# Side-chain swaps in a nanobody against a Xenorhabdus VgrG/Pvc8 protein

The target was a VgrG/Pvc8 family contractile injection system protein from Xenorhabdus.

Target sequence, possibly a single domain: MFTLITENLPEQTFAVVDFSLNEPLSSPFRLEATLTCKTPEIDFADVLDKNVAFAVHRNGQVERQITGMVTHFSLQSTGRHRSHYHITIQPPLWRASPDSG

Starting nanobody, numbered sequentially along the chain: QVQLQESGGGLVQAGGSLRLSCVASGRLSSSNIMVWFRQAPGKERKFVAAILVTTPFYAESVKGRFTISRDNAKNTVHLQMNSLKPEDTAVYYCHSKNHVTYDEYWGKGTQVTVSS

Predicted structure:
Amino acid sequence: MFTLITENLPEQTFAVVDFSLNEPLSSPFRLEATLTCKTPEIDFADVLDKNVAFAVHRNGQVERQITGMVTHFSLQSTGRHRSHYHITIQPPLWRASPDSG
Amino acid sequence: QVQLQESGGGLVQAGGSLRLSCVASGRLSSSNIMVWFRQAPGKERKFVAAILVTTPFYAESVKGRFTISRDNAKNTVHLQMNSLKPEDTAVYYCHSKNHVTYDEYWGKGTQVTVSS
């Protein structure tokens, strides 16, 4: 189970469809995700450049959490009941890499 | 079943501080997101702050003034509210959602009134 939470928006705004995490040992991470949302229109200013956390849940516990900032956010498609978005998450500009502790 | 109980609301002058607490009566896990919402009279309920594990999130209108924290040993979440403004006047609700079971819980709310 995967969750994504952004600043300034309710925690239930997005559901994660899929993701790809590039996490080299000596380089900043990059996380790409496809999101769904029942809200018909998301103001991009409410998402772009905001803090975000991505979490992996297993057996009722958060197994892993990645925090960063949204560096890209785009509308992929609009369906009858849901919209699909693409999001890119990277470390905040004032950090070299996420801390594991 | 989990029950949430807010406390710490009251009347305070603009520029003052309040500390809200939300105590859970049942087991919460790290998959439970703890959230504060607020609702002013005649307005829709709005997001204030959330905490997942140890990572806090804030609405833009409160960023830099409010601090959310979580004490898992005491099953408690706090909202420290500094530099309060009259527009912060609202009923503040504690909310929890488990992202594995999808169970949701709401507190009854605590009134915060900020006078000029």
């Amino acid at each position: 189970m995967f969750t994504l939470i952004t600043e300034n928006l309710p925690e239930q705004t997005f559901a994660v469809v899929d993701f790809s995490l590039n996490e080299p040992l000596s380089s900043p991470f990059r996380l790409e995700a496809t999101l769904t949302c029942k809200t018909p229109e998301i103001d991009f200013a409410d998402v772009l450049d905001k803090n975000v956390a991505f979490a992996v849940h297993r057996n009722g516990q958060v197994e892993r959490q990645i925090t960063g900032m949204v560096t890209h956010f785009s509308l992929q498609s609009t369906g009858r009941h849901r919209s699909h978005y693409h999001i890119t998450i990277q470390p905040p500009l004032w950090r070299a890499s996420p801390d594991s502790g | 079943q989990v029950q949430l109980q807010e406390s710490g609301g009251g009347l305070v002058q603009a520029g003052g501080s309040l500390r809200l607490s939300c105590v859970a009566s049942g087991r919460l896990s790290s998959s439970n997101i703890m959230v504060w919402f607020r609702q002013a009279p005649g307005k829709e309920r709005k997001f204030v702050a959330a905490i997942l594990v140890t990572t806090p999130f804030y609405a833009e209108s409160v960023k830099g003034r409010f601090t959310i924290s979580r004490d898992n040993a005491k099953n408690t979440v706090h909202l420290q509210m500094n530099s309060l403004k009259p527009e912060d006047t609202a009923v503040y609700y504690c909310h929890s959602k488990n992202h594995v079971t999808y169970d949701e819980y709401w507190g009854k709310g605590t009134q915060v009134t900020v006078s000029s």

All structures and binding effects described here were predicted by computer, and none was measured in an experiment.

## Round 1: p.Ser30Asn

After p.Ser30Asn, the nanobody was predicted to hold the target more loosely than the starting design did. In the binder's CDR1 loop, Ser30 had hydrogen-bonded to target Gln61 and the backbone of Val62. Asparagine kept the backbone bond but merely rested against Gln61, and binder Ser31 lost its packing against target Gly60. The longer side chain probably had poorer hydrogen-bonding geometry here. The starting sequence remained the working design.

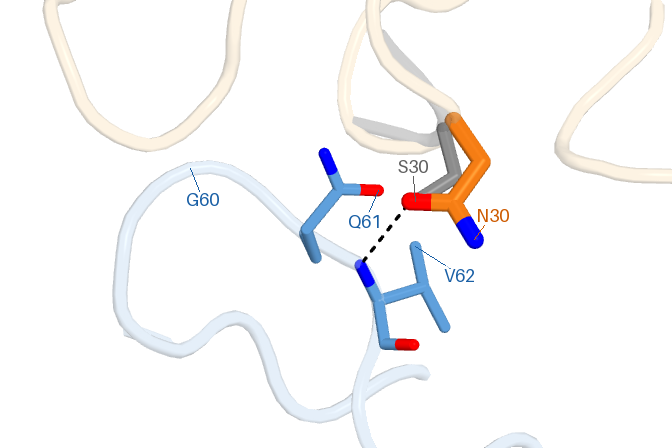
The p.Ser30Asn swap, with the old side chain in gray, the new one in orange, and target Gly60, Gln61 and Val62 in blue. The close-ups each come from a single predicted structure, whose polar contacts are dashed; only those that persist from model to model count as bonds in the text.

## Round 2: p.Val53Leu/p.Thr55Tyr

Modeling suggested that p.Val53Leu/p.Thr55Tyr greatly loosened binding relative to the working design. In CDR2, Val53 had leaned on target Val62, while Thr55 had hydrogen-bonded to target Gln65 and touched Thr67. The variant could not be placed reliably on the target and was dropped. Either larger side chain might have crowded these strand residues.

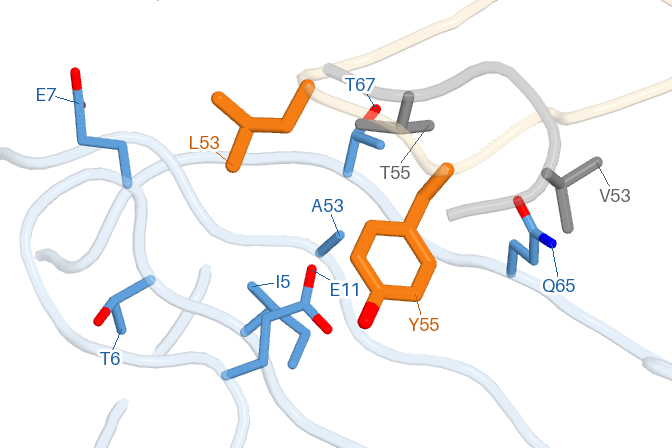
The p.Val53Leu/p.Thr55Tyr swaps, with target residues including Ala53, Gln65 and Thr67.

## Round 3: p.Ile33Leu/p.His99Arg

Where p.Ile33Leu/p.His99Arg was made, predicted affinity fell far below that of the working design. Ile33 in CDR1 had packed against target Ile5 and Glu11, and His99 in CDR3 against target Thr3 and His57. No dependable binding arrangement emerged, and neither swap was kept. Leucine's different branching, arginine's length and charge, or both may have spoiled the fit.

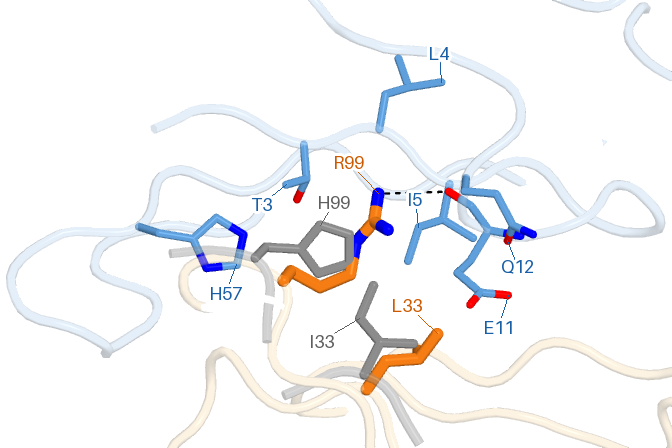
The p.Ile33Leu/p.His99Arg swaps, with target residues including Thr3, Ile5, Glu11 and His57.

## Round 4: p.Tyr102Pro

By the model's reckoning, the p.Tyr102Pro variant was a much weaker binder than the working design. Tyr102 in CDR3 had only grazed target Met1, too little contact to explain why the variant had no clear placement. Proline restricts the backbone and removes its amide hydrogen, so it may have distorted the loop. Tyrosine stayed.

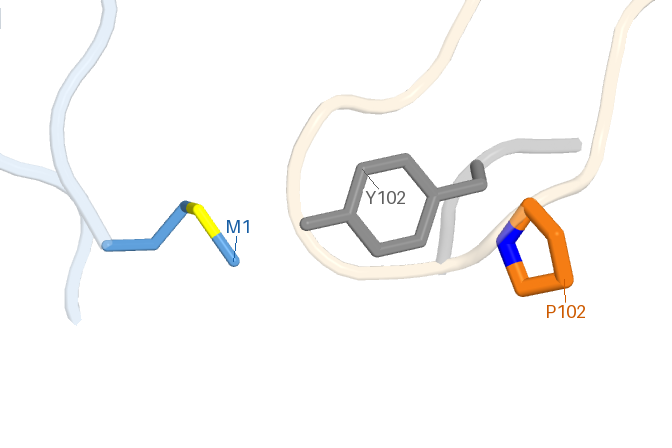
The p.Tyr102Pro variant laid onto the earlier design's pose, with target Met1.

## Round 5: p.Leu52Phe

After p.Leu52Phe, the nanobody was expected to grip the target more tightly than the working design did. Leu52 in CDR2 had touched target Ile5, and phenylalanine kept that contact while also reaching Ala55 and Val62. Its broad ring probably covered this hydrophobic patch of strands more completely.

Nearby, binder Ile33 traded target Glu11 for Pro10, and binder Phe37 picked up Glu11. The backbone of binder Ser30 gained a hydrogen bond to target Gln61, while binder Ser31 lost its bond to the Gln61 backbone and its packing against target Gly60. This variant became the working design.

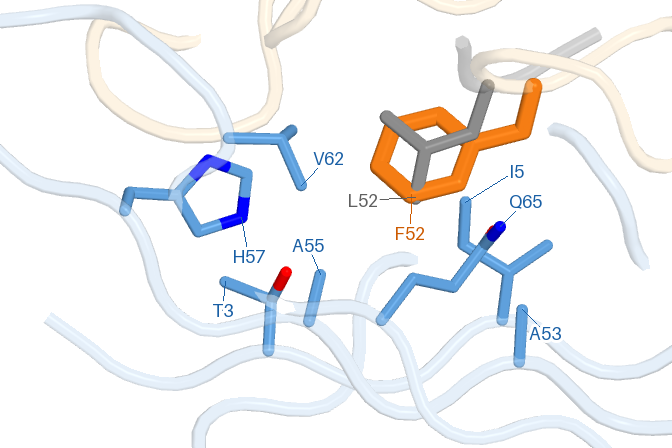
The p.Leu52Phe swap, with target residues including Ile5, Ala55 and Val62.

## Round 6: p.Tyr102Gly

The modeled complex suggested that p.Tyr102Gly left binding about level with the working design. Binder Tyr102 had by now settled against target Thr13, whereas glycine made no consistent contact. The ring apparently contributed little in this background, which supported a backbone explanation for the proline result. The working design was unchanged.

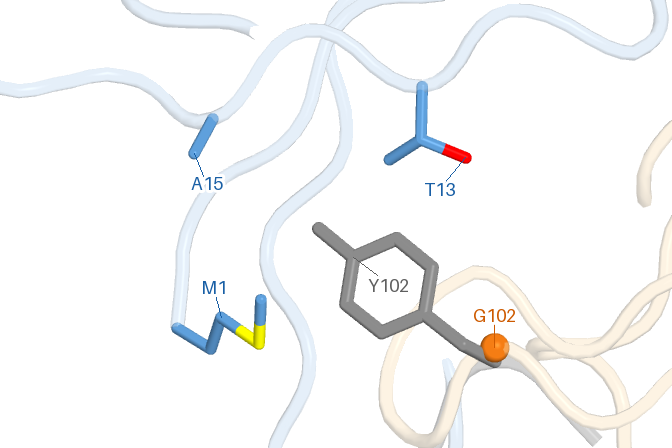
The p.Tyr102Gly swap, with target Met1, Thr13 and Ala15.

## Round 7: p.Tyr102Trp

With p.Tyr102Trp, computed affinity slipped below that of the working design. Tryptophan kept tyrosine's contact with target Thr13 and also reached Lys38, so the contacts did not explain the decline. The bulkier ring may have been awkward for CDR3 to accommodate, and the swap was discarded.

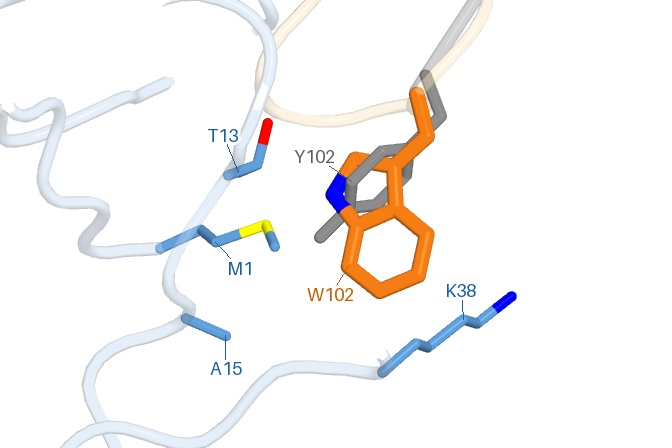
The p.Tyr102Trp swap, with target Met1, Thr13, Ala15 and Lys38.

## Round 8: p.Phe52Tyr/p.Val100Thr

The model judged the p.Phe52Tyr/p.Val100Thr variant a far weaker binder than the working design. Binder Phe52 had covered target Ile5, Ala55 and Val62, and Val100 in CDR3 had rested on target Met1 and His57. The variant gave no trustworthy complex and was set aside. Each swap put a hydroxyl on a nonpolar side chain, and burying one without a hydrogen-bond partner is costly, so either could have been responsible.

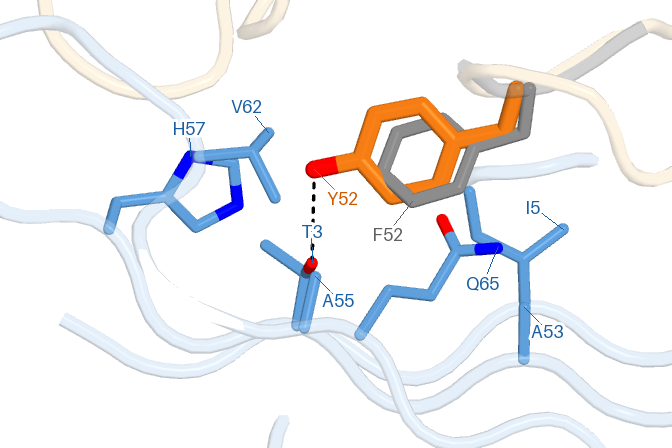
The p.Phe52Tyr swap, with target residues including Ile5, Ala55 and Val62.

## Round 9: p.Phe57Asp

After p.Phe57Asp, the predicted hold on the target was far looser than the working design's. Phe57 in CDR2 had lain against target Glu7 and Asn51, but with aspartate the nanobody's position became uncertain. The swap removed a broad packing surface and probably brought a negative charge close to the acidic Glu7. Phenylalanine was retained.

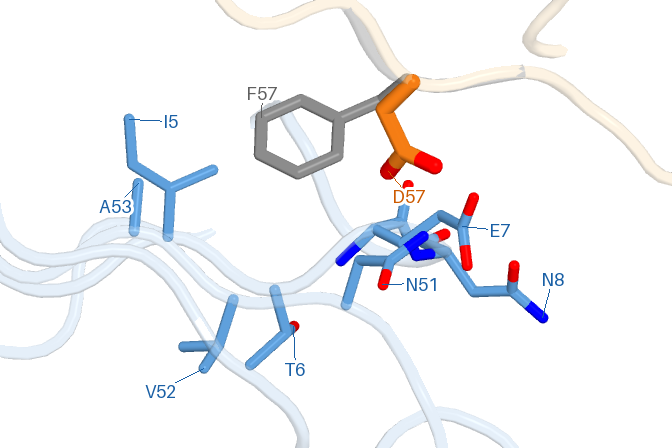
The p.Phe57Asp variant laid onto the earlier design's pose, with target residues including Ile5, Glu7 and Asn51.

## Round 10: p.Ser30Phe/p.Ser31Trp

Modeling indicated that p.Ser30Phe/p.Ser31Trp sharply weakened binding compared with the working design. Binder Ser30 had hydrogen-bonded to target Gln61 and the Val62 backbone, and binder Ser31 to target His57 and the Gly60 backbone. The variant had no convincing placement and was dropped. Large aromatics probably could not reproduce this close polar fit, though their separate effects were unknown.

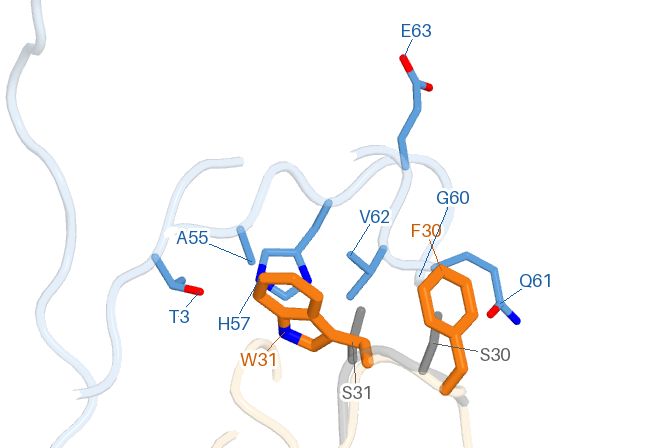
The p.Ser30Phe/p.Ser31Trp variant laid onto the earlier design's pose, with target residues including His57, Gly60, Gln61 and Val62.

## Round 11: p.Ser31Gly

Where p.Ser31Gly was made, predicted affinity dropped steeply from the working design's level. Binder Ser31 had bonded to target His57 and the Gly60 backbone, and the glycine variant could not be positioned with confidence. Crowding was an unlikely cause, which pointed to the missing hydroxyl or a floppier CDR1. Serine stayed.

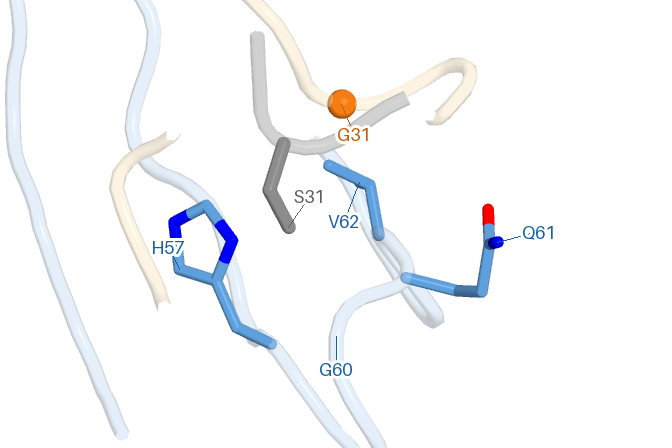
The p.Ser31Gly variant laid onto the earlier design's pose, with target His57, Gly60, Gln61 and Val62.

## Round 12: p.Ile33Tyr

By the model's estimate, the p.Ile33Tyr variant bound much more weakly than the working design. Binder Ile33 had nestled against target Ile5 and Pro10, while tyrosine left the binding arrangement unresolved. A long ring with a polar tip may have been a poor match for that nonpolar spot, and isoleucine was kept.

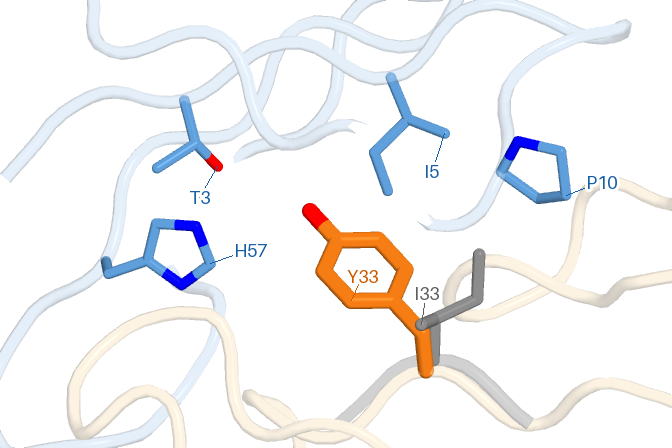
The p.Ile33Tyr variant laid onto the earlier design's pose, with target Thr3, Ile5, Pro10 and His57.

## Round 13: p.Phe52Leu/p.Tyr102Gly

After p.Phe52Leu/p.Tyr102Gly, the nanobody was predicted to hold on far more loosely than the working design. It gave up the ring that had covered target Ile5, Ala55 and Val62, along with the one against target Thr13, and no reliable complex emerged.

Glycine alone had made little difference in round 6, which cast suspicion on the loss of Phe52. Yet the starting design had a defined interface with Leu52, so the swaps may have compounded each other. Neither was carried forward.

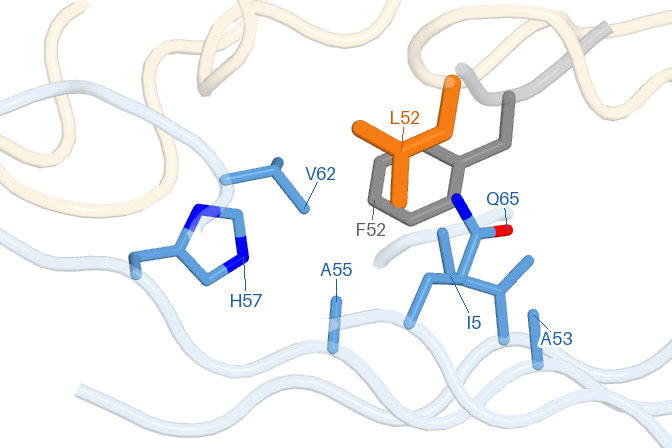
The p.Phe52Leu swap, with target residues including Ile5, Ala55 and Val62.

## Round 14: p.Val35Ile/p.Val100Ile

The modeled complex suggested that p.Val35Ile/p.Val100Ile tightened binding relative to the working design. In CDR1, Val35 had only brushed target Pro10, whereas Ile35 packed against Pro10 and Glu11. In CDR3, Ile100 kept valine's contacts with target Met1 and His57 and added Thr3.

Elsewhere, binder Phe52 reached target Gln65, the backbone of binder Tyr58 hydrogen-bonded to target Glu7, and binder His99 bonded to the backbone of target Pro10. An extra carbon can fill a small gap while preserving valine's branching and nonpolar character, although neither swap could be credited alone. Both entered the working design.

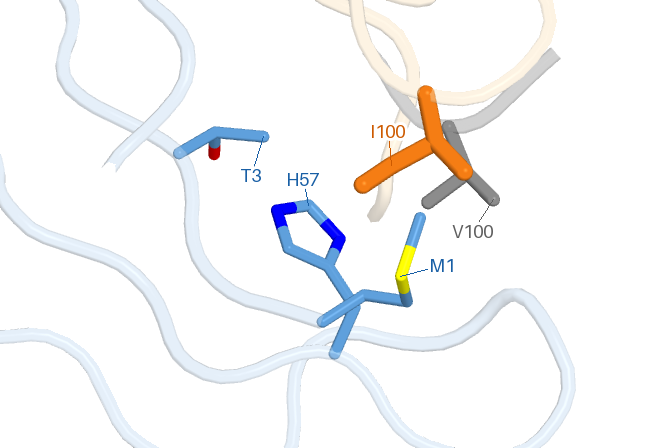
The p.Val100Ile swap, with target Met1, Thr3 and His57.

## Round 15: p.Tyr58Phe

With p.Tyr58Phe, computed affinity climbed above that of the working design. This CDR2 residue hydrogen-bonded to target Glu7 through its own backbone both before and after losing the hydroxyl, so the contacts did not account for the gain. Phe58 joined the working design.

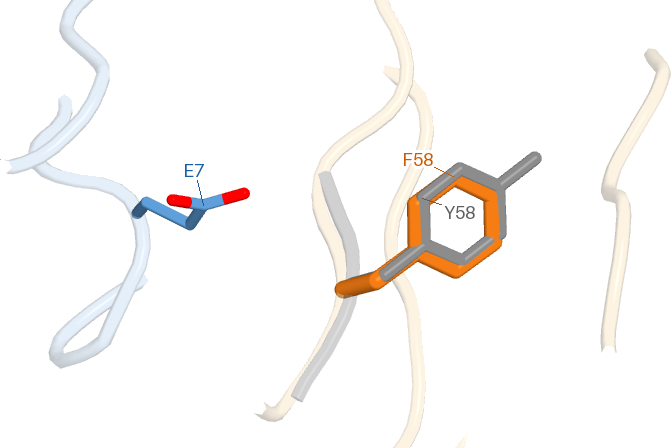
The p.Tyr58Phe swap, with target Glu7.

## Round 16: p.Ser30Tyr

By the model's reckoning, the p.Ser30Tyr variant was a far weaker binder than the working design. Binder Ser30 had sat against target Val62, bonding to its backbone and to Gln61, and tyrosine yielded no credible placement. As with asparagine, a larger side chain seemed unable to match serine's short-range hydrogen bonding. The swap was not kept.

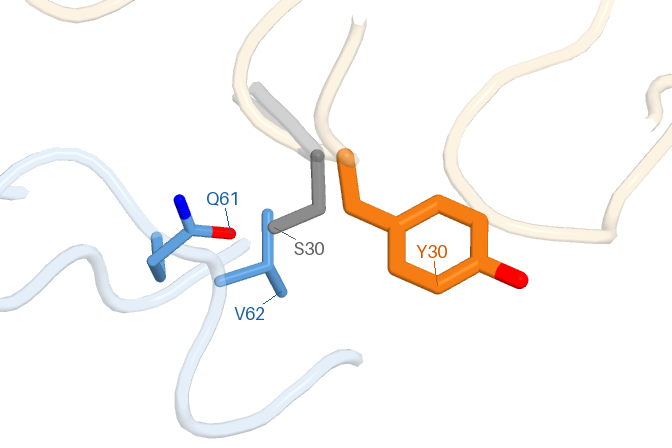
The p.Ser30Tyr variant laid onto the earlier design's pose, with target Gln61 and Val62.

## The final design

The best design came from round 15 and carried p.Val35Ile/p.Leu52Phe/p.Tyr58Phe/p.Val100Ile. It was predicted to bind far better than the starting nanobody, with a confidently modeled interface.

Final sequence: QVQLQESGGGLVQAGGSLRLSCVASGRLSSSNIMIWFRQAPGKERKFVAAIFVTTPFFAESVKGRFTISRDNAKNTVHLQMNSLKPEDTAVYYCHSKNHITYDEYWGKGTQVTVSS

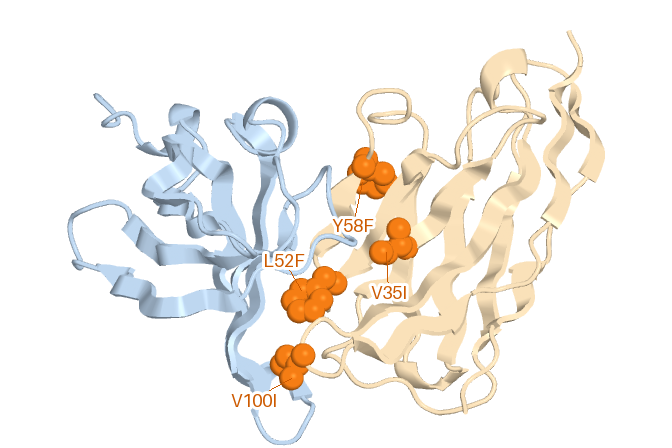
The whole final complex, with the target in pale blue, the binder in pale orange, and side chains that differ from the start as orange spheres.

## What this target wants from a binder

The predictions favored well-fitted nonpolar side chains over the target's strands. The clearest case was binder Phe52, which outperformed leucine on target Ile5, Ala55 and Val62. Binder Ile33 and Phe57 also met target Ile5. Isoleucines at binder positions 35 and 100 were favored as a pair, the former on target Pro10 and the latter on Met1, Thr3 and His57. Phenylalanine was preferred to tyrosine at binder position 58, for unclear reasons.

Beside that packing, the models favored small hydrogen-bonding serines at binder positions 30 and 31, facing target His57 and Gly60 through Val62. The final complex also paired binder Thr55 with target Gln65, binder Lys63 with target Glu7 in a salt bridge, and binder His95 and His99 with the target loop from Pro10 to Thr13, though none of these was tested alone.

The predictions argued against bulky rings at binder positions 30 and 33, glycine at 31, aspartate at 57, and proline or tryptophan at 102. Paired swaps also cautioned against enlarging 53 and 55 together, combining Leu33 with Arg99, or adding hydroxyls at both 52 and 100. Overall, they favored modest nonpolar growth at selected contacts, with the CDR1 serines left in place.